Researcher: Which surface does this minibinder cover?

Modeller: A patch made mostly of loops, with aromatic and charged side chains, on a bacterial flavin reductase like domain-containing protein. All structures and outcomes here are computed predictions, not measurements.

Researcher: The target sequence is: MGKQYWKPGNMLYPVPVVMVSCQREGEKPNIITAAWCGTTSSTPAMLYVSIRPERYSHGIISETKEFVVNLVNRDLVFATDYCGVKSGRDVDKYKEMNLTPLPSKQIAAPGIEESPVNLECRVVDIKSLGSHDMFLAEVVGVTVDDHYMDETGKFNLNQTGLVAYSHGEYFELGEKLGKFGYSVKKPDKKRR

The starting binder is: SEALFDAFAKAARKAYIPYALEVAEKLAKQTHGQPGEIFEQMMGKLNDLIDKLRPLYRKLMGQ

The first candidate swaps R13K and H32M. Binder Arg13 pairs with target Asp90, and binder His32 rests on target Trp6. What happens?

Modeller: Predicted affinity is lower. The binder cannot be placed reliably, so contacts offer no explanation.

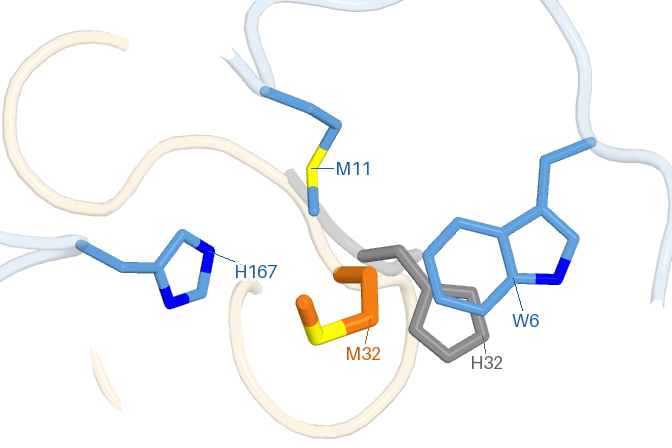
H32M near target Trp6 and His167, with the old side chain gray, the new orange and target residues blue. Throughout, dashed lines are the polar contacts of just the one model drawn; the text counts only contacts that most of the models share.

Researcher: And G36R? Binder Gly36, in the second helix, only grazes target Tyr165.

Modeller: This is expected to be a far stronger binder, and becomes the best design so far. Arginine hydrogen-bonds to the backbone of target Thr33. That reach probably outweighs repulsion from nearby target Arg55.

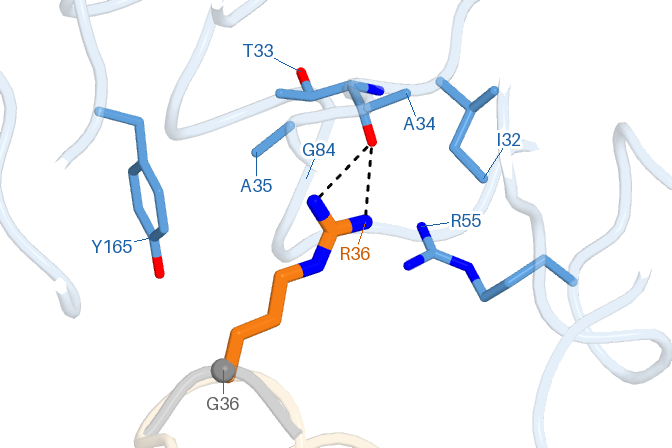
G36R with target Thr33, Arg55 and Tyr165.

Researcher: What about adding Q34D and D48R? Binder loop residue Gln34 hydrogen-bonds to target Asn10, Tyr13 and His167, while binder Asp48 has no lasting partner.

Modeller: Predicted affinity is higher, and both swaps carry forward. Asp34 hydrogen-bonds to target Tyr13 and Tyr165, and Arg48 forms a salt bridge with target Glu54. Either could be responsible.

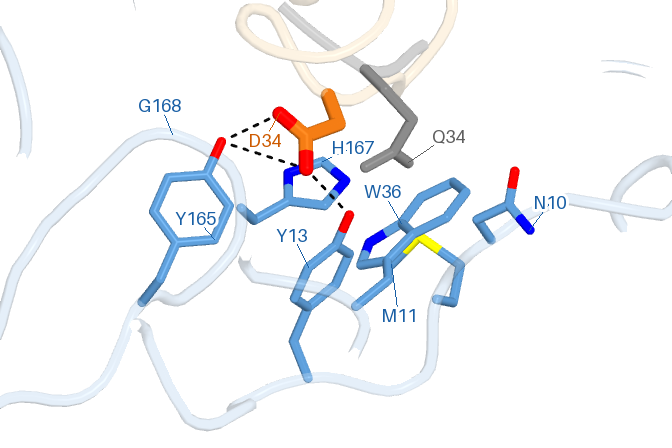
Q34D among target Asn10, Tyr13 and Tyr165.

Researcher: Then D34N, where the binder's aspartate bonds to and lies against those tyrosines?

Modeller: It scores far below the best design so far. Asparagine keeps the hydrogen bonds but loses the packing, and binder Gly33 loses its backbone bond to target His167. A charged carboxylate may be the better partner for tyrosine hydroxyls.

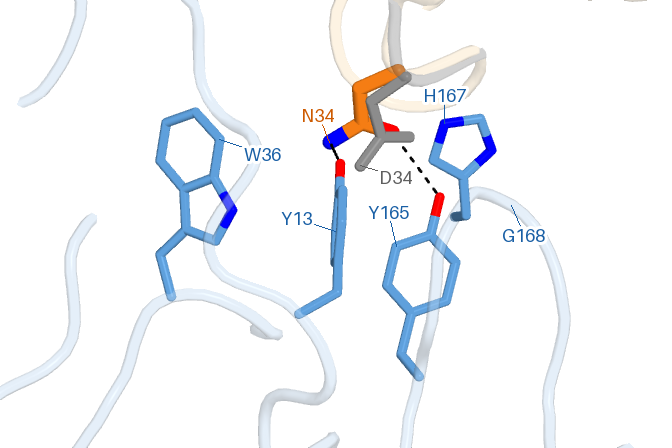
D34N beside target Tyr13, Tyr165 and His167.

Researcher: How about G33P with E37G? Binder Gly33 bonds to target His167, and binder Glu37 contacts target Trp36, Arg52 and His132.

Modeller: The predicted effect is strongly negative, with no dependable bound structure. Proline may distort the loop, or glycine may cost the Arg52 salt bridge and loosen the helix.

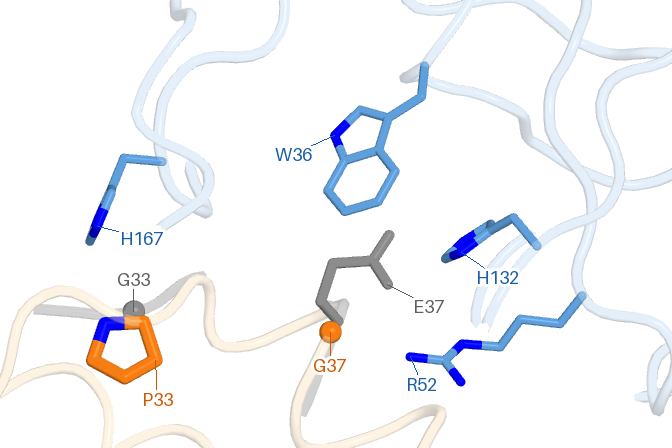
G33P and E37G with target Trp36, Arg52, His132 and His167.

Researcher: And I17E with H32N? Binder Ile17 touches target Lys86, while binder His32 meets target Trp6 and, through its backbone, His167.

Modeller: Predicted affinity is about the same, so neither is kept. Glu17 gains a salt bridge to Lys86 and Asn32 preserves histidine's contacts. Binder Glu37 loses its bond to target His132, perhaps offsetting any gain.

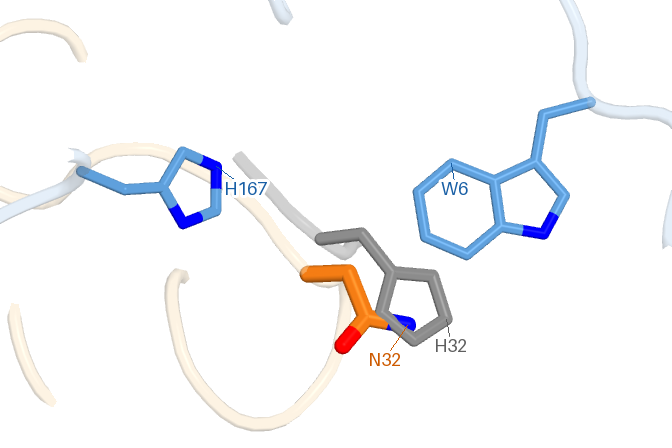
H32N beside target Trp6 and His167.

Researcher: What of H32Y at that Trp6 contact, plus P35Q, where the binder's proline sits against target Gly168?

Modeller: This candidate is expected to be a much weaker binder. Tyr32 retains the contacts, but Gln35 only brushes the target and binder Gly33 loses its bond. Proline may help shape the start of the helix, though the swaps are not separated.

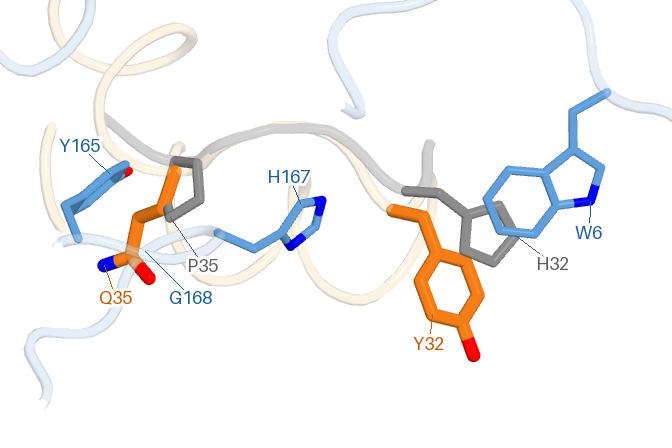
H32Y and P35Q with target Trp6, His167 and Gly168.

Researcher: And H32S alone, replacing the ring that leans on target Trp6?

Modeller: Predicted affinity is far lower. Serine leaves Trp6 and His167 for target Lys7, Gly9, Asn10 and Met11. These new contacts apparently cannot replace packing against the tryptophan.

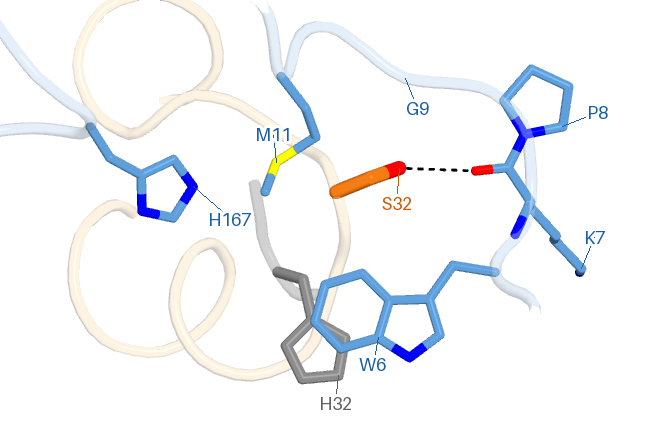
H32S among target Trp6, Lys7, Gly9 and Met11.

Researcher: What about E40Q with N47F? Binder Glu40 bridges target Arg52 and Arg55, while binder Asn47 hardly reaches target Arg89.

Modeller: The predicted effect is roughly neutral. Gln40 hydrogen-bonds to target Arg55 and the Gly84 backbone, and Phe47 lies against target Glu54 and Arg89. These may compensate for the lost salt bridges, but neither swap is kept.

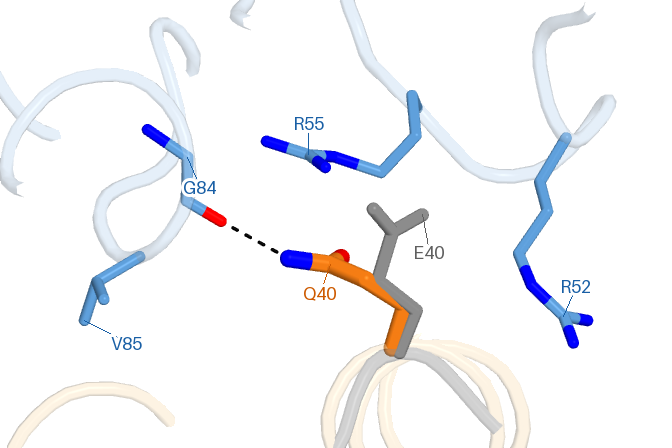
E40Q with target Arg52, Arg55 and Gly84.

Researcher: How does H32N fare by itself, at the contact with target Trp6 and His167?

Modeller: It scores about level, so histidine stays. Asparagine still touches Trp6 but here lacks the His167 backbone bond, suggesting that bond is dispensable.

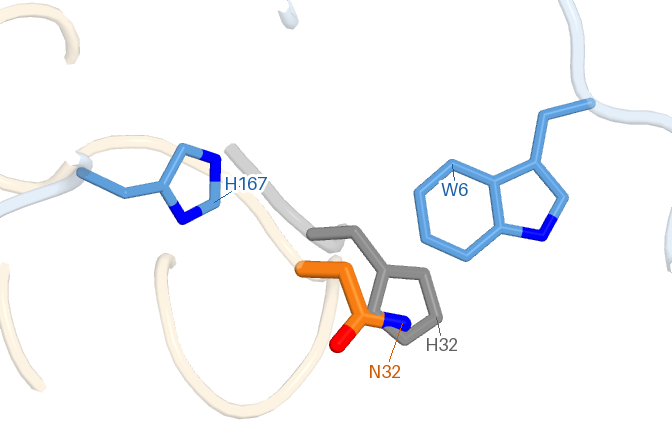
H32N near target Trp6 and His167.

Researcher: And R36E? Binder Arg36 bonds to target Thr33 and lies along target Tyr165.

Modeller: It is expected to reduce affinity sharply. Glutamate only skims Tyr165. It is shorter and cannot donate a hydrogen bond to a backbone carbonyl, which likely explains the loss.

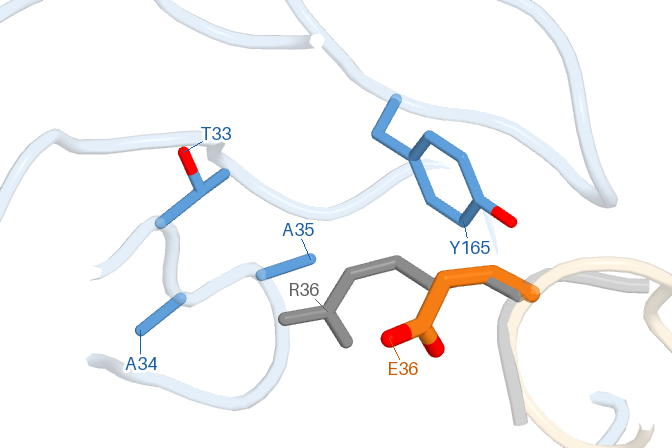
R36E with target Thr33 and Tyr165.

Researcher: What about E40D, shortening the acid that pairs with target Arg52 and Arg55?

Modeller: Predicted affinity is essentially unchanged, and glutamate stays. Aspartate still touches Arg52 but forms a salt bridge only with Arg55, which seems sufficient.

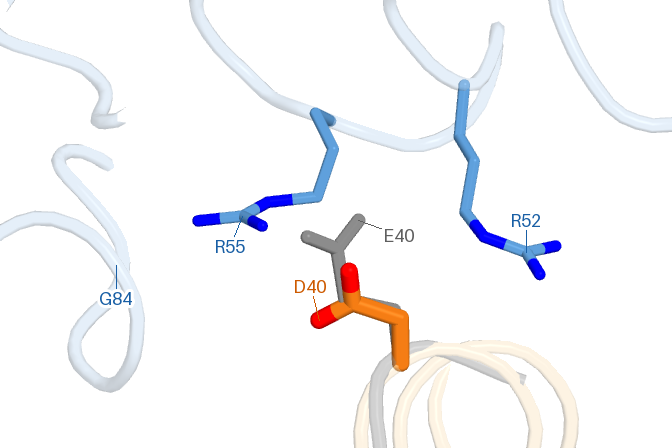
E40D beside target Arg52 and Arg55.

Researcher: And D34F with E37I? Binder Asp34 engages the target tyrosines, and binder Glu37 meets target Trp36, Arg52 and His132.

Modeller: The candidate scores far below the best design so far, and its placement is uncertain. Hydrophobic side chains presumably cannot replace the acids' polar bonds.

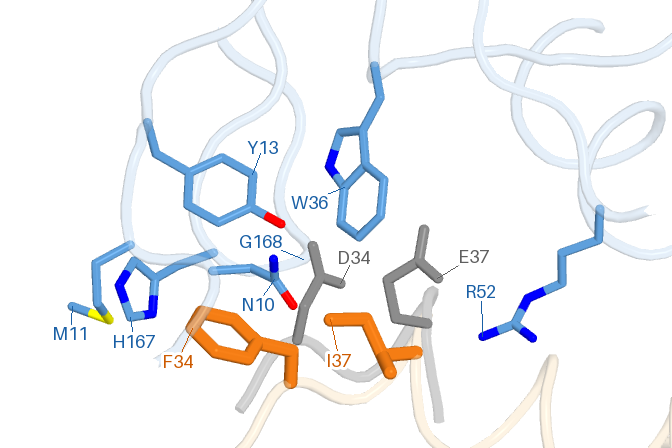
D34F and E37I with target Tyr13, Trp36 and Arg52.

Researcher: How about R13E with E40N? Binder Arg13 pairs with target Asp90 close to Arg89, and binder Glu40 with target Arg52 and Arg55.

Modeller: The predicted effect is strongly negative. Glu13 pairs with Arg89 but faces Asp90's like charge, while Asn40 touches Arg52 without any salt bridge. Either change could account for it.

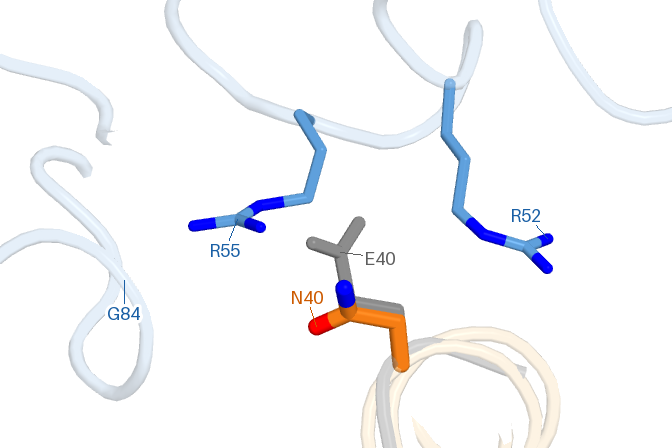
E40N beside target Arg52 and Arg55.

Researcher: What of I17K with R36S? Binder Ile17 touches target Lys86, and binder Arg36 contacts target Thr33 and Tyr165.

Modeller: Predicted affinity is much lower. Lys17 touches target Val85 but sits near positive Lys86. Ser36 bonds to Tyr165 and loses Thr33. Repulsion and lost reach may both contribute.

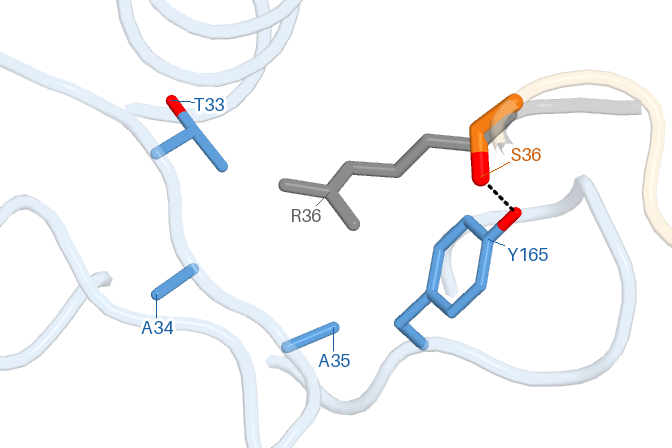
R36S with target Thr33 and Tyr165.

Researcher: And I17V with R36Q, starting from those same contacts?

Modeller: That is expected to be a weaker binder. Val17 scarcely meets target Val85. Gln36 bonds to and lies against target Tyr165, but the Thr33 bond is again missing, a plausible part of the cost.

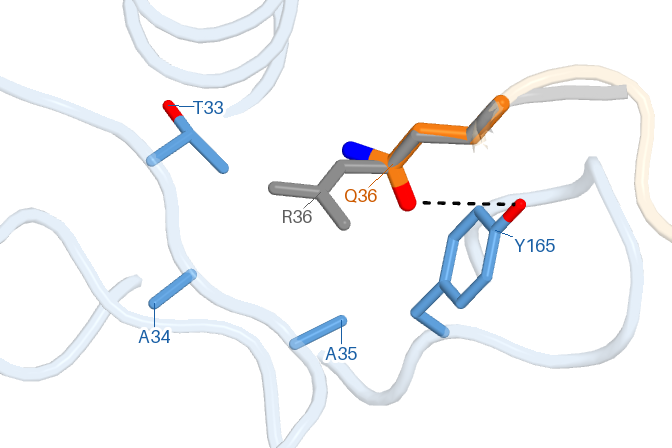
R36Q with target Thr33 and Tyr165.

Researcher: What about H32P, where the binder's histidine meets target Trp6 and His167?

Modeller: The predicted effect is negative. Proline touches target Trp6 and Met11 without the His167 bond. Asparagine loses that bond at no evident cost, so proline's rigid backbone may be the cause.

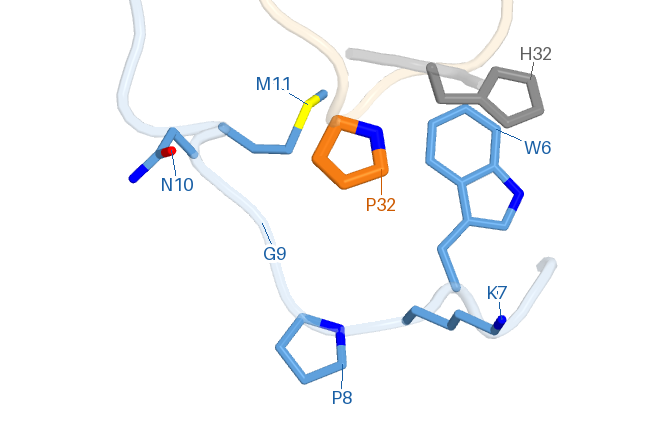
H32P near target Trp6 and Met11, with the old binder laid onto the new pose.

Researcher: And G33Q with N47E? Binder Gly33 bonds through its backbone to target His167, and binder Asn47 just brushes target Arg89.

Modeller: The pair is expected to enhance affinity, and both are kept. Gln33 makes little contact, but binder Asp34 now rests against His167. Glu47 touches target Glu54 and forms a salt bridge with Arg89. That charge pairing is a plausible reason, though neither swap is isolated.

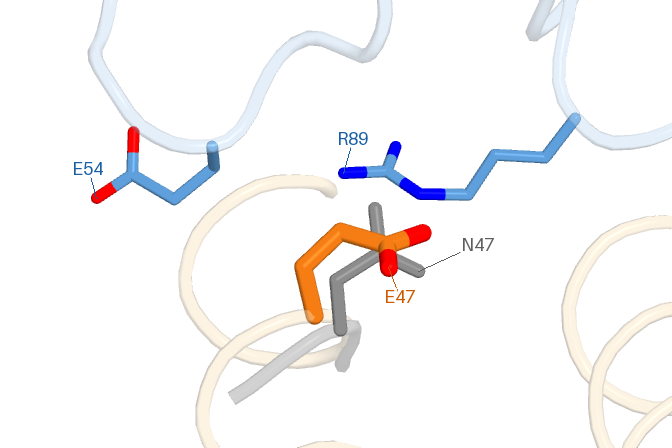
N47E with target Glu54 and Arg89.

Researcher: Which design ranks highest overall?

Modeller: The one carrying G33Q, Q34D, G36R, N47E and D48R, with predicted affinity far higher than the start: SEALFDAFAKAARKAYIPYALEVAEKLAKQTHQDPREIFEQMMGKLERLIDKLRPLYRKLMGQ

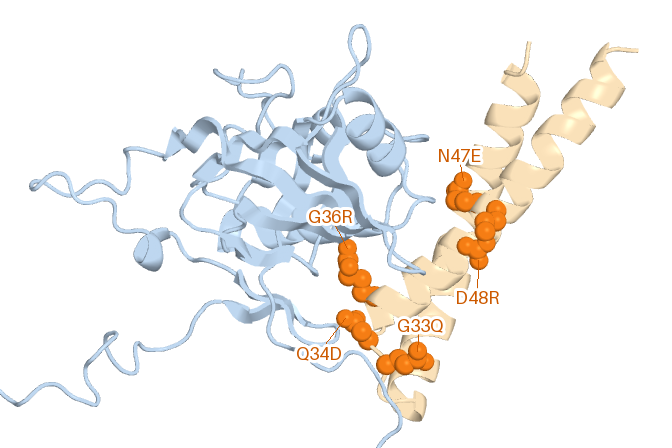
The final complex, target pale blue and binder pale orange, with side chains that differ from the start as orange spheres.

Researcher: So what does this target want from a binder?

Modeller: The predictions most clearly favor arginine at binder position 36, a long donor reaching the target's Thr33 backbone, and aspartate at 34, a charged acceptor for target Tyr13 and Tyr165. Single swaps support both.

Paired swaps suggest complementary charges around them: binder Arg13 with target Asp90, binder Glu37 with target Arg52, binder Glu47 with target Arg89, and binder Arg48 with target Glu54. Position 40 accepts either acid beside target Arg55, and position 32 accepts histidine or asparagine against target Trp6.

The predictions disfavor neutralizing Asp34, reversing the charge at 36, and placing serine or proline at 32. With less certainty, they also argue against shortening Arg36 or replacing Pro35 or Glu37.